Client: The target is a winged helix-turn-helix domain-containing protein from Baekduia, possibly just one domain of it: MKDLLNSHRRDTRMGEHEDVWSGPGSMLDPDFLSALGHPARLQALVLFEQRPASARELAALVDLSPSATLYHVRKLRDAGLIEQVDSRQRRAFVERVWRTSTTGWADVERMLTDVAARTP

My starting design is a 91-residue minibinder: SEEKAEEVVKEIKEILEEAENPEAKKVLKKFLKVFEKANGKHKELIEILIELYEVFAEILIQPPSPEFYEILEFLLRLLDIIEKVIDRAEQ

Folding the sequences together gives this model.
């Protein structure tokens, strides 16, 4: 499945180029749409929409290492699709709690509207 | 990719003939409707739909679980937004 998804992402123009959906200056970066190209990030969005959760709680749901899970959480945060809503003090670190951003779905609709406008 | 979109639509129709899960059927029917609206008009949306379908197809072969049904609802919401965007662009 992942090989088939990667093959299709490379062949399709989710914007104006093959390797990146967008550069900063060539089109809006559809980070939410990029997140749809990885099952773990889709599962993360579903989790965070249902309830606030930490990256550690996400890691228990997906079959990934803690570092890979944090990478995916950061991608979603940087795209504005999740936001920190709480924190928990642990022995050596602060554990962040995330949920899906209320503005994230408006951004998705706006990006899709822009995509539709580019191909009459 | 137009060829790939035609392959996906054909696959969806075949799966629908055999599908028994009403929630999975609802998602498949929605994919089909949105593919048909976008066909020939919204090339970049078609590629997004292909990617969404392939992620969904990977999930569909798994045994149903509570997470399975939550993912179906998420996909329906996303497909509804895509349909709304297409409808608006064609007015």
């Amino acid at each position: 499945m992942k090989d088939l998804l990667n093959s299709h992402r490379r062949d399709t123009r989710m914007g104006e180029h093959e390797d990146v959906w967008s550069g900063p200056g060539s089109m809006l970066d559809p980070d939410f749409l990029s997140a749809l190209g990885h099952p773990a990030r889709l599962q993360a969005l579903v989790l965070f929409e249902q309830r606030p959760a930490s990256a550690r709680e996400l890691a228990a749901l997906v079959d990934l290492s803690p570092s890979a899970t944090l990478y995916h959480v950061r991608k979603l945060r940087d795209a504005g699709l999740i936001e920190q809503v709480d924190s928990r003090q642990r022995r050596a670190f602060v554990e962040r709690v995330w949920r899906t951003s209320t503005t994230g779905w408006a951004d998705v609709e706006r990006m899709l509207t822009d995509v539709a406008a580019r191909t009459p | 990719s137009e060829e790939k979109a035609e392959e996906v639509v054909k696959e969806i129709k075949e799966i629908l003939e055999e599908a028994e899960n009403p929630e999975a059927k609802k998602v498949l029917k929605k994919f089909l409707k949105v593919f048909e609206k976008a066909n020939g008009k919204h090339k970049e949306l078609i590629e997004i739909l292909i990617e969404l379908y392939e992620v969904f197809a990977e999930i569909l072969i798994q045994p149903p679980s509570p997470e399975f049904y939550e993912i179906l609802e998420f996909l329906l919401r996303l497909l509804d937004i895509i349909e709304k965007v297409i409808d608006r662009a064609e007015q």

Where do they meet?

Consultant: The binder's third and fourth helices lie against a mostly helical site. The target offers nonpolar side chains, including P39, L42, V46, W105, L112 and V115, alongside charged ones such as E49, E109 and R118. Every structure and every change in binding here is computed, with none measured.

Client: Binder L45, in helix 3, rests on target V115 and A116. Does L45→E leave predicted affinity intact?

Consultant: No, it drops sharply. The candidate has no reliable pose, so its contacts are unknown. A charged carboxylate is probably a poor partner for two nonpolar side chains.

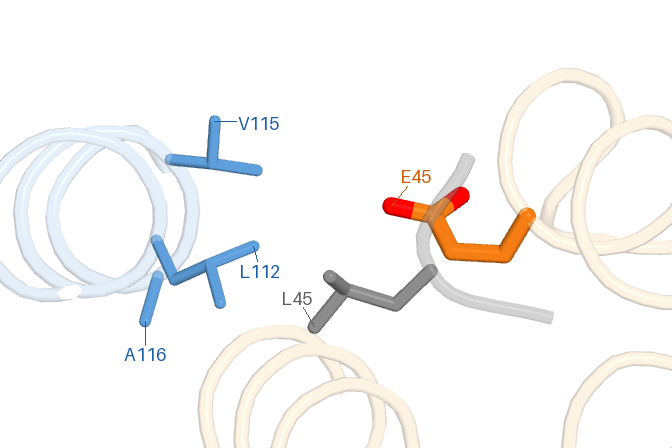
L45→E beside target L112, V115 and A116, with the old side chain gray, the new one orange and target residues blue. In every panel, a dashed line is a polar contact in that particular model; some don't hold up in repeat predictions, and the text doesn't count them.

Client: Binder R88, in helix 4, forms a salt bridge with target E109 and a hydrogen bond to T113. Is binding lost with R88→Y?

Consultant: Yes, predicted binding declines, and the placement is again too uncertain to read. Tyrosine has no positive charge to offer the glutamate, which may be the cost.

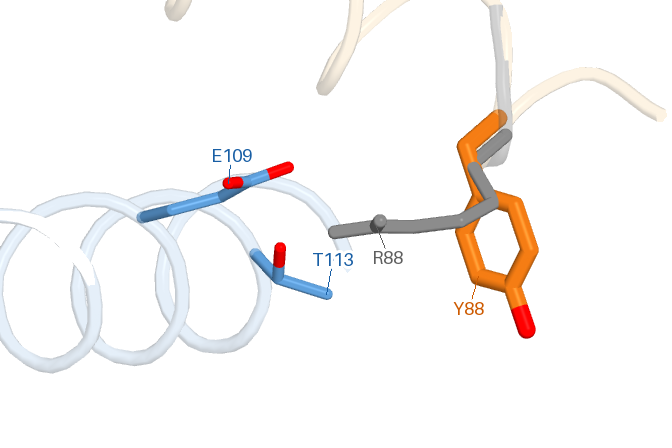
R88→Y with target E109 and T113.

Client: Binder I81, on the same helix, lies against target W105 and E109. True or false: I81→L would boost affinity.

Consultant: False; computed affinity stays level. Leucine keeps both partners and adds target V108 and L112, yet the extra contacts bring no clear benefit. Either nonpolar shape seems to serve, and the starting design remains the reference for comparison.

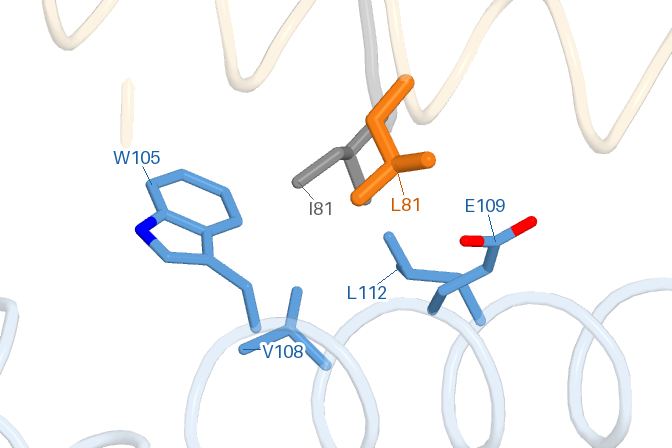
I81→L among target W105, V108, E109 and L112.

Client: Binder E51, in helix 3, only grazes target M14 and W21. What's the binding verdict on E51→M?

Consultant: Favorable: much stronger predicted binding. The pose shifts, and methionine settles against target W21, F32, G37 and L42. Binder I48 gains target F32, while binder L52 and F56 take up target L42 as binder F74 leaves it. A flexible, uncharged chain probably lets helix 3 close onto this hydrophobic patch. This candidate becomes the reference.

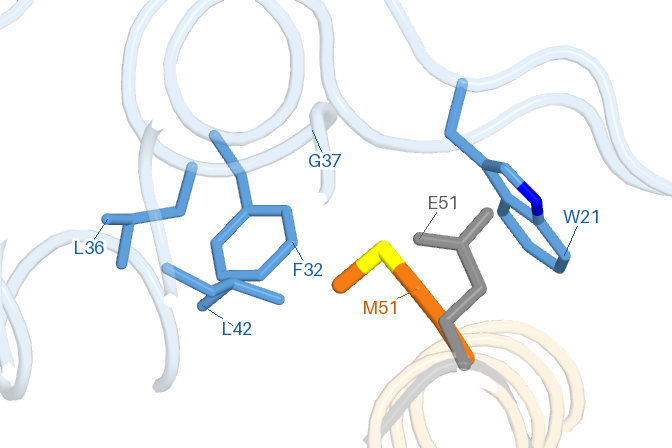
E51→M with target W21, F32, L36, G37 and L42, the old binder overlaid on the new pose.

Client: Binder H42 sits in a loop, brushing target A116 and T119. Does H42→N leave affinity intact?

Consultant: Yes, in the prediction it does. Asparagine hydrogen-bonds to the backbone of target A116 and touches T119. The binder moves, gaining contacts with target H8 and R9 but giving up some with F32 and L42. These may cancel out, and the reference stands.

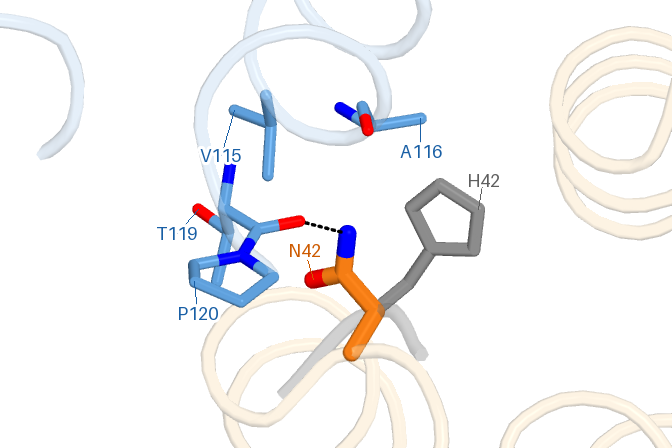
H42→N near target V115, A116, T119 and P120.

Client: Binder V55, in helix 3, sits against target P39. Is binding lost with V55→N?

Consultant: Yes, modelled binding declines steeply. Asparagine only skims target G37 and P39, and the shifted helix loses contacts with F32 and L42. A polar amide likely makes a poor cover for the proline ring.

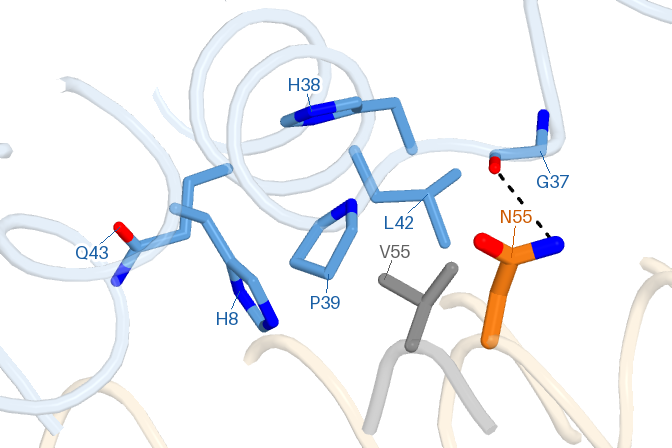
V55→N with target H8, G37, H38, P39, L42 and Q43.

Client: Take that same valine on target P39. True or false: V55→L would boost affinity.

Consultant: False; predicted affinity goes far down. Leucine reaches target P39 and L42, but the pose changes, parting binder I48 from target F32 and binder M51 from target W21. Together, the two substitutions suggest that this spot needs valine's compact shape as well as its nonpolar character.

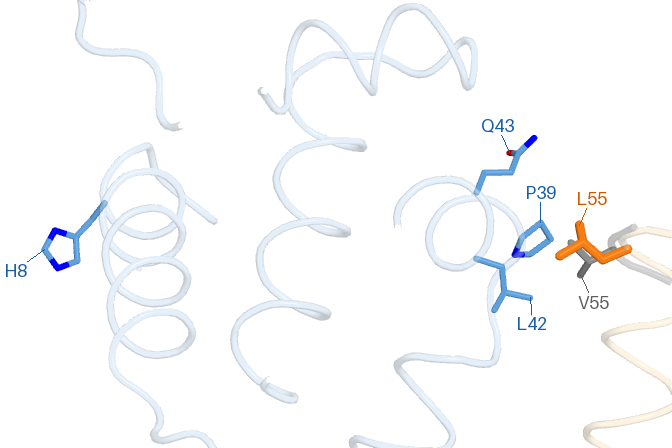
V55→L with target H8, P39, L42 and Q43.

Client: Binder V85, in helix 4, contacts target L112 and T113. What's the verdict on V85→Q?

Consultant: Unfavorable: far weaker computed binding. Glutamine touches target L28 and L112 in an altered pose, where binder L45 comes off target V115 and A116. The longer, polar chain probably cannot fit where valine does.

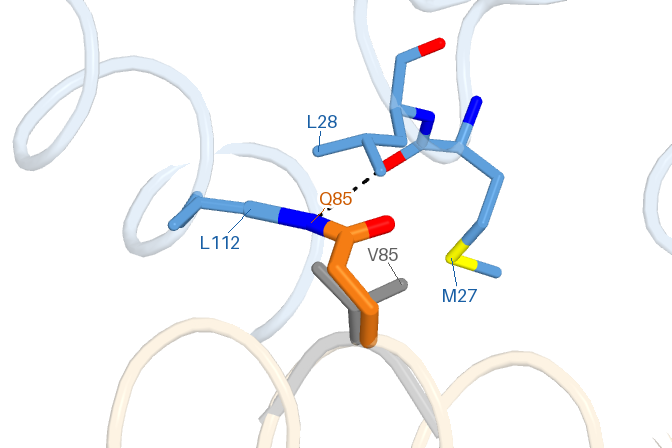
V85→Q with target M27, L28 and L112, the old binder superimposed on the new pose.

Client: Binder E44, in helix 3, lies along target R118 and forms a salt bridge with it. Does E44→I leave affinity intact?

Consultant: No, it is predicted to drop heavily. Isoleucine finds target M27, L28 and V115, but the bridge is gone. Those nonpolar contacts apparently cannot replace a negative charge near the arginine.

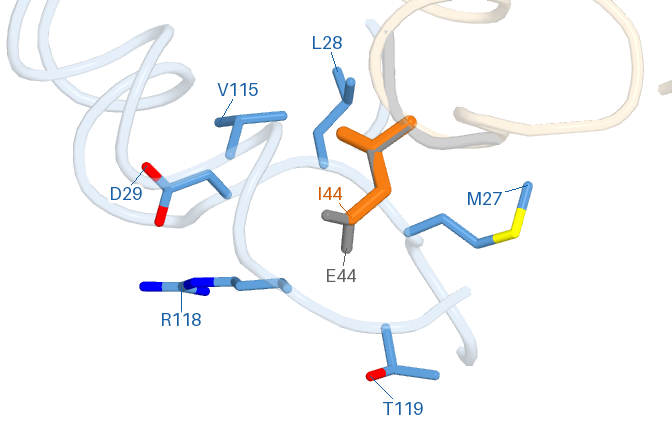
E44→I with target M27, L28, D29, V115, R118 and T119.

Client: Back to binder H42, with its light touch on target A116 and T119. Is binding lost with H42→M?

Consultant: No, the model has it preserved. Methionine makes no lasting contact, and the binder moves much as it does with asparagine. This loop side chain seems to contribute little, so the reference is unchanged.

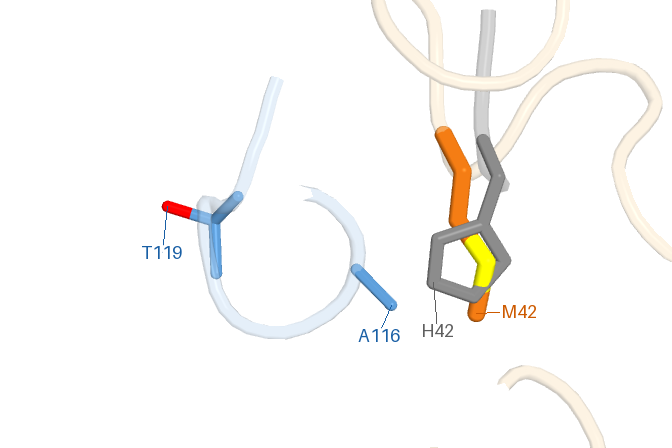
H42→M with target A116 and T119.

Client: Binder R77, in helix 4, makes a salt bridge with target E49 and leans on W105. True or false: R77→E would boost affinity.

Consultant: False; expected affinity goes down. Glutamate holds neither partner and may be repelled by target E49. The pose also shifts, but similar shifts accompany the neutral mutations at binder position 42, so the lost arginine interactions are the likelier cause.

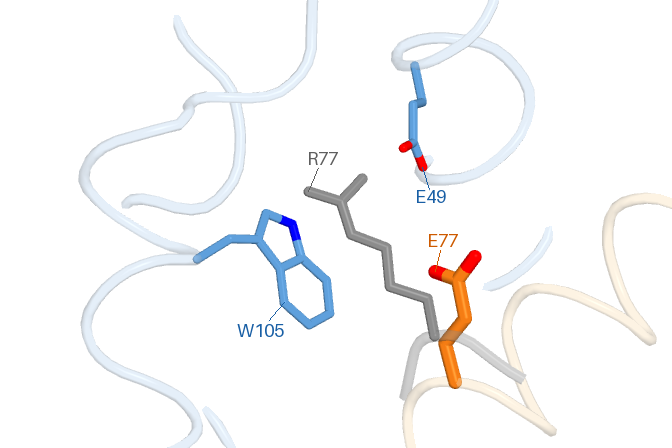
R77→E with target E49 and W105.

Client: Returning to binder V85, against target L112 and T113, what's the verdict on V85→W?

Consultant: Unfavorable: predicted binding is much weaker. Tryptophan meets target L28, L33 and L112, but the displaced binder loses contacts from helix 3 to target A116, F32 and L42. Since glutamine also fares badly, limited room is a plausible shared explanation.

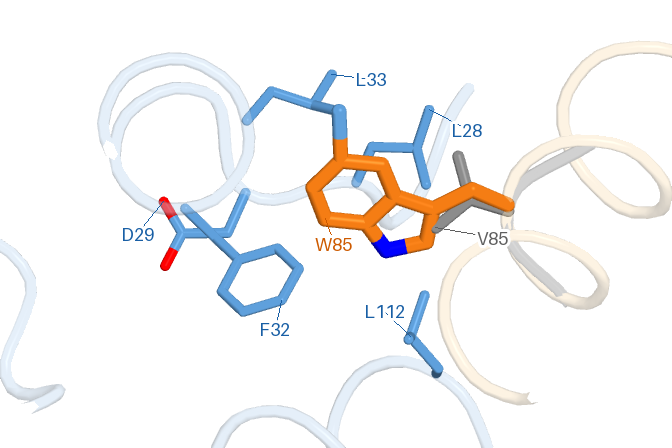
V85→W with target L28, D29, F32, L33 and L112, the old binder overlaid on the new pose.

Client: Binder I71, in helix 4, makes only glancing contact with target V46. Does I71→T leave affinity intact?

Consultant: Predicted affinity actually increases. The smaller, more polar threonine still just grazes target V46, so its own contacts don't explain the gain. Elsewhere, binder E73 acquires a hydrogen bond to target Q50, which may help, and binder M51 leaves target G37. The reference now carries E51→M/I71→T.

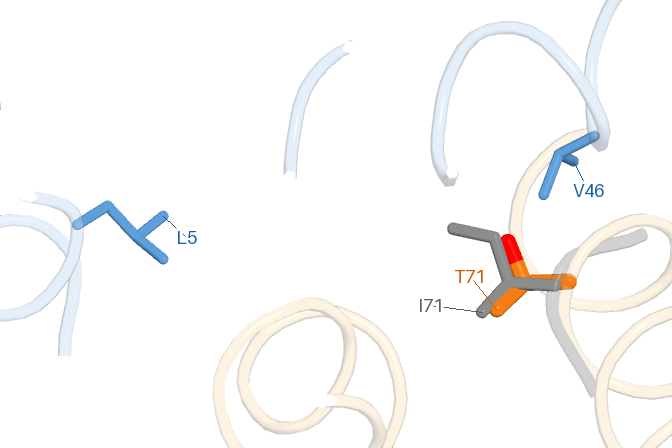
I71→T with target L5 and V46.

Client: In this reference, binder H42 brushes only target A116. Is binding lost with H42→Y?

Consultant: No, computed binding is preserved. Tyrosine rests more fully on target A116, to no clear advantage, and is not carried forward. This again suggests a tolerant position at the rim.

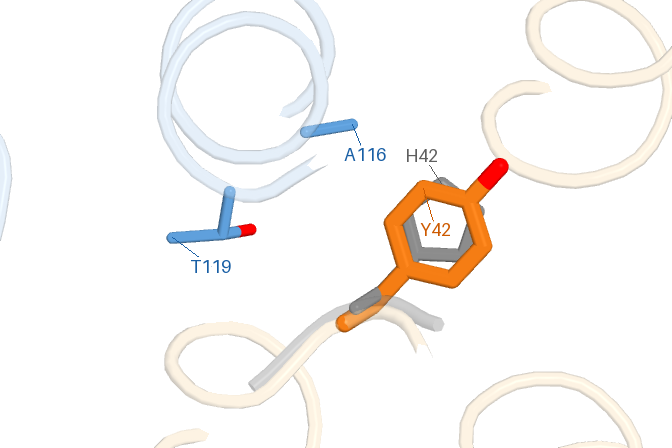
H42→Y with target A116 and T119.

Client: Binder E54, in helix 3, has no consistent partner on the target. True or false: E54→F would boost affinity.

Consultant: False; modelled affinity goes down. The ring reaches target H8 and T12, but binder I48 loses target V115, binder M51 loses target F32, and the hydrogen bond to target Q50 disappears. The new contacts seem to come at the expense of more useful ones.

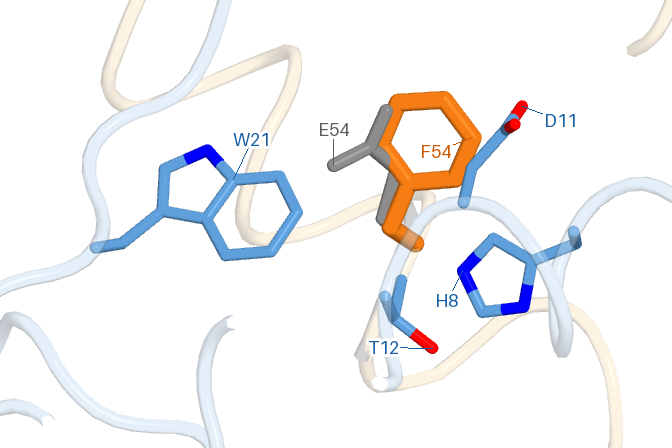
E54→F with target H8, D11, T12 and W21, the old binder superimposed on the new pose.

Client: Binder A89, near the end of helix 4, also lacks a regular contact. What's the verdict on A89→M?

Consultant: Indifferent: no real predicted change. Methionine reaches target A116 and A117, and binder I48 picks up target L112. Touching two small side chains at the edge probably buries too little to matter, and the reference keeps alanine.

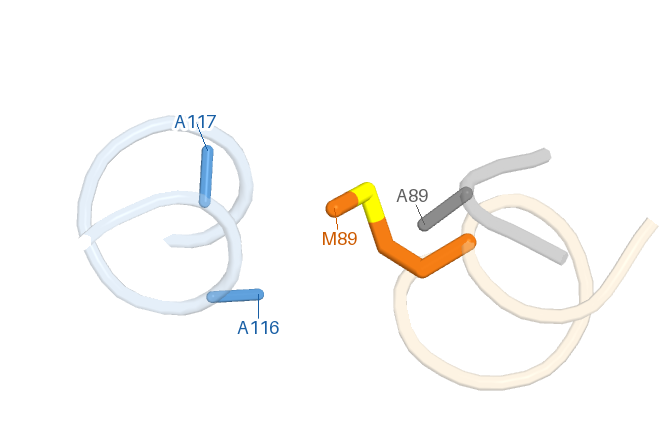
A89→M with target A116 and A117.

Client: Binder E70, in helix 4, touches target Q50 and forms a salt bridge with target R51. Does E70→D leave affinity intact?

Consultant: Yes, by the prediction it is intact. Aspartate retains both interactions, suggesting that the shorter acid reaches far enough. With no improvement, glutamate stays.

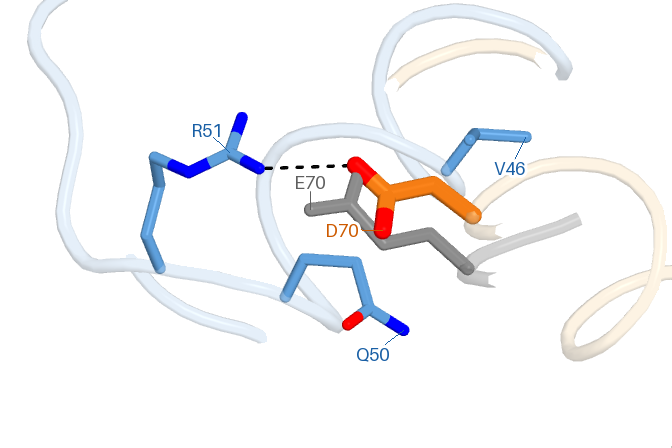
E70→D with target V46, Q50 and R51.

Client: Binder M51 now nestles against target F32 and L42. Is binding lost with M51→I?

Consultant: Yes, predicted binding declines. Isoleucine scarcely reaches target L42, and as the pose shifts, binder I48 loses target F32 and V115. Being nonpolar appears insufficient here; methionine's long, unbranched chain probably gets where a shorter, branched one cannot.

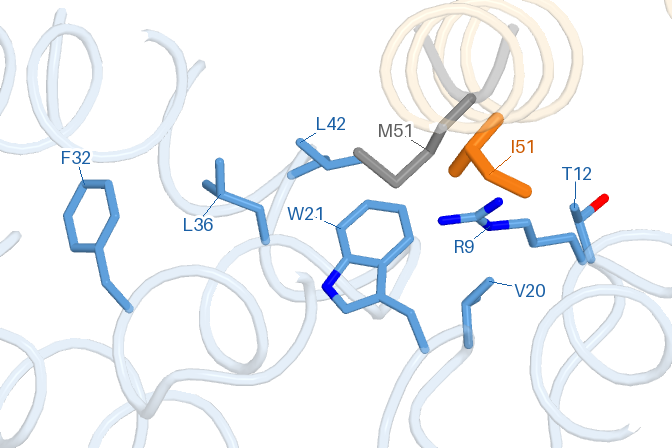
M51→I with target R9, T12, V20, W21, F32, L36 and L42.

Client: Binder F74, in helix 4, lies against target L45, V46 and W105. True or false: F74→H would boost affinity.

Consultant: False; computed affinity falls a long way. Histidine keeps target V46 but trades L45 and W105 for E49 and Q50, hydrogen-bonding to E49. The binder shifts, and helix 3 loses contacts with target F32 and L42. One hydrogen bond seemingly cannot make up for a well-buried phenyl ring.

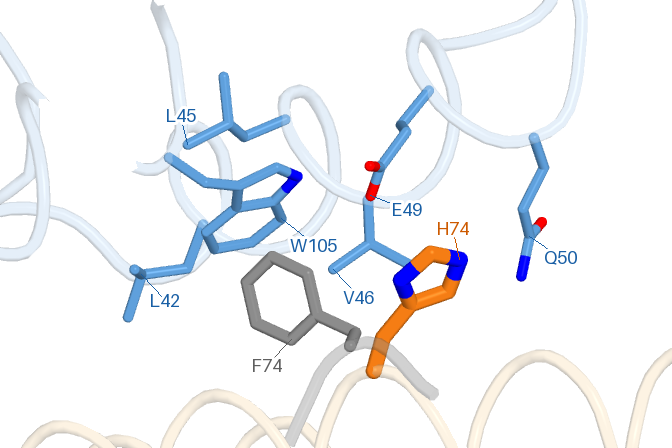
F74→H with target L42, L45, V46, E49, Q50 and W105.

Client: Which design comes out best?

Consultant: The one carrying E51→M/I71→T, with a confidently modelled interface and far stronger predicted binding than the start: SEEKAEEVVKEIKEILEEAENPEAKKVLKKFLKVFEKANGKHKELIEILIMLYEVFAEILIQPPSPEFYETLEFLLRLLDIIEKVIDRAEQ

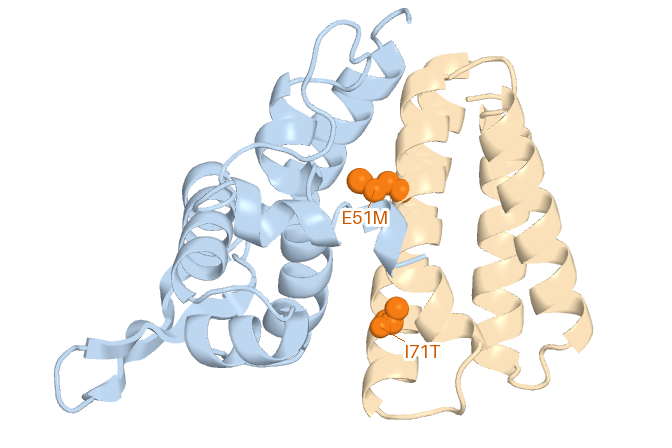
The final complex, with the target pale blue, the binder pale orange and side chains that differ from the start as orange spheres.

Client: So what does this target want from a binder?

Consultant: The predictions favor a closely fitted nonpolar center. On the binder, that means flexible M51 against target F32 and L42, F74 against target L45, V46 and W105, and L45 against target V115 and A116. Compact valines suit binder position 55, on target P39, and position 85, on target L112 and T113. Binder position 81 accepts isoleucine or leucine.

Around that center, they favor complementary charges: binder R77 for target E49, binder R88 for target E109, and either acid at binder position 70 for target R51. Binder E44 is worth keeping, although its bridge to target R118 is not evident in the final model. Threonine is preferred to isoleucine at binder position 71, for unclear reasons, while positions 42 and 89 tolerate the changes tried.

They disfavor polar groups on the nonpolar patches, larger replacements for those two valines, removal of the paired charges, and bulk at binder position 54 that gains outlying contacts while loosening central ones.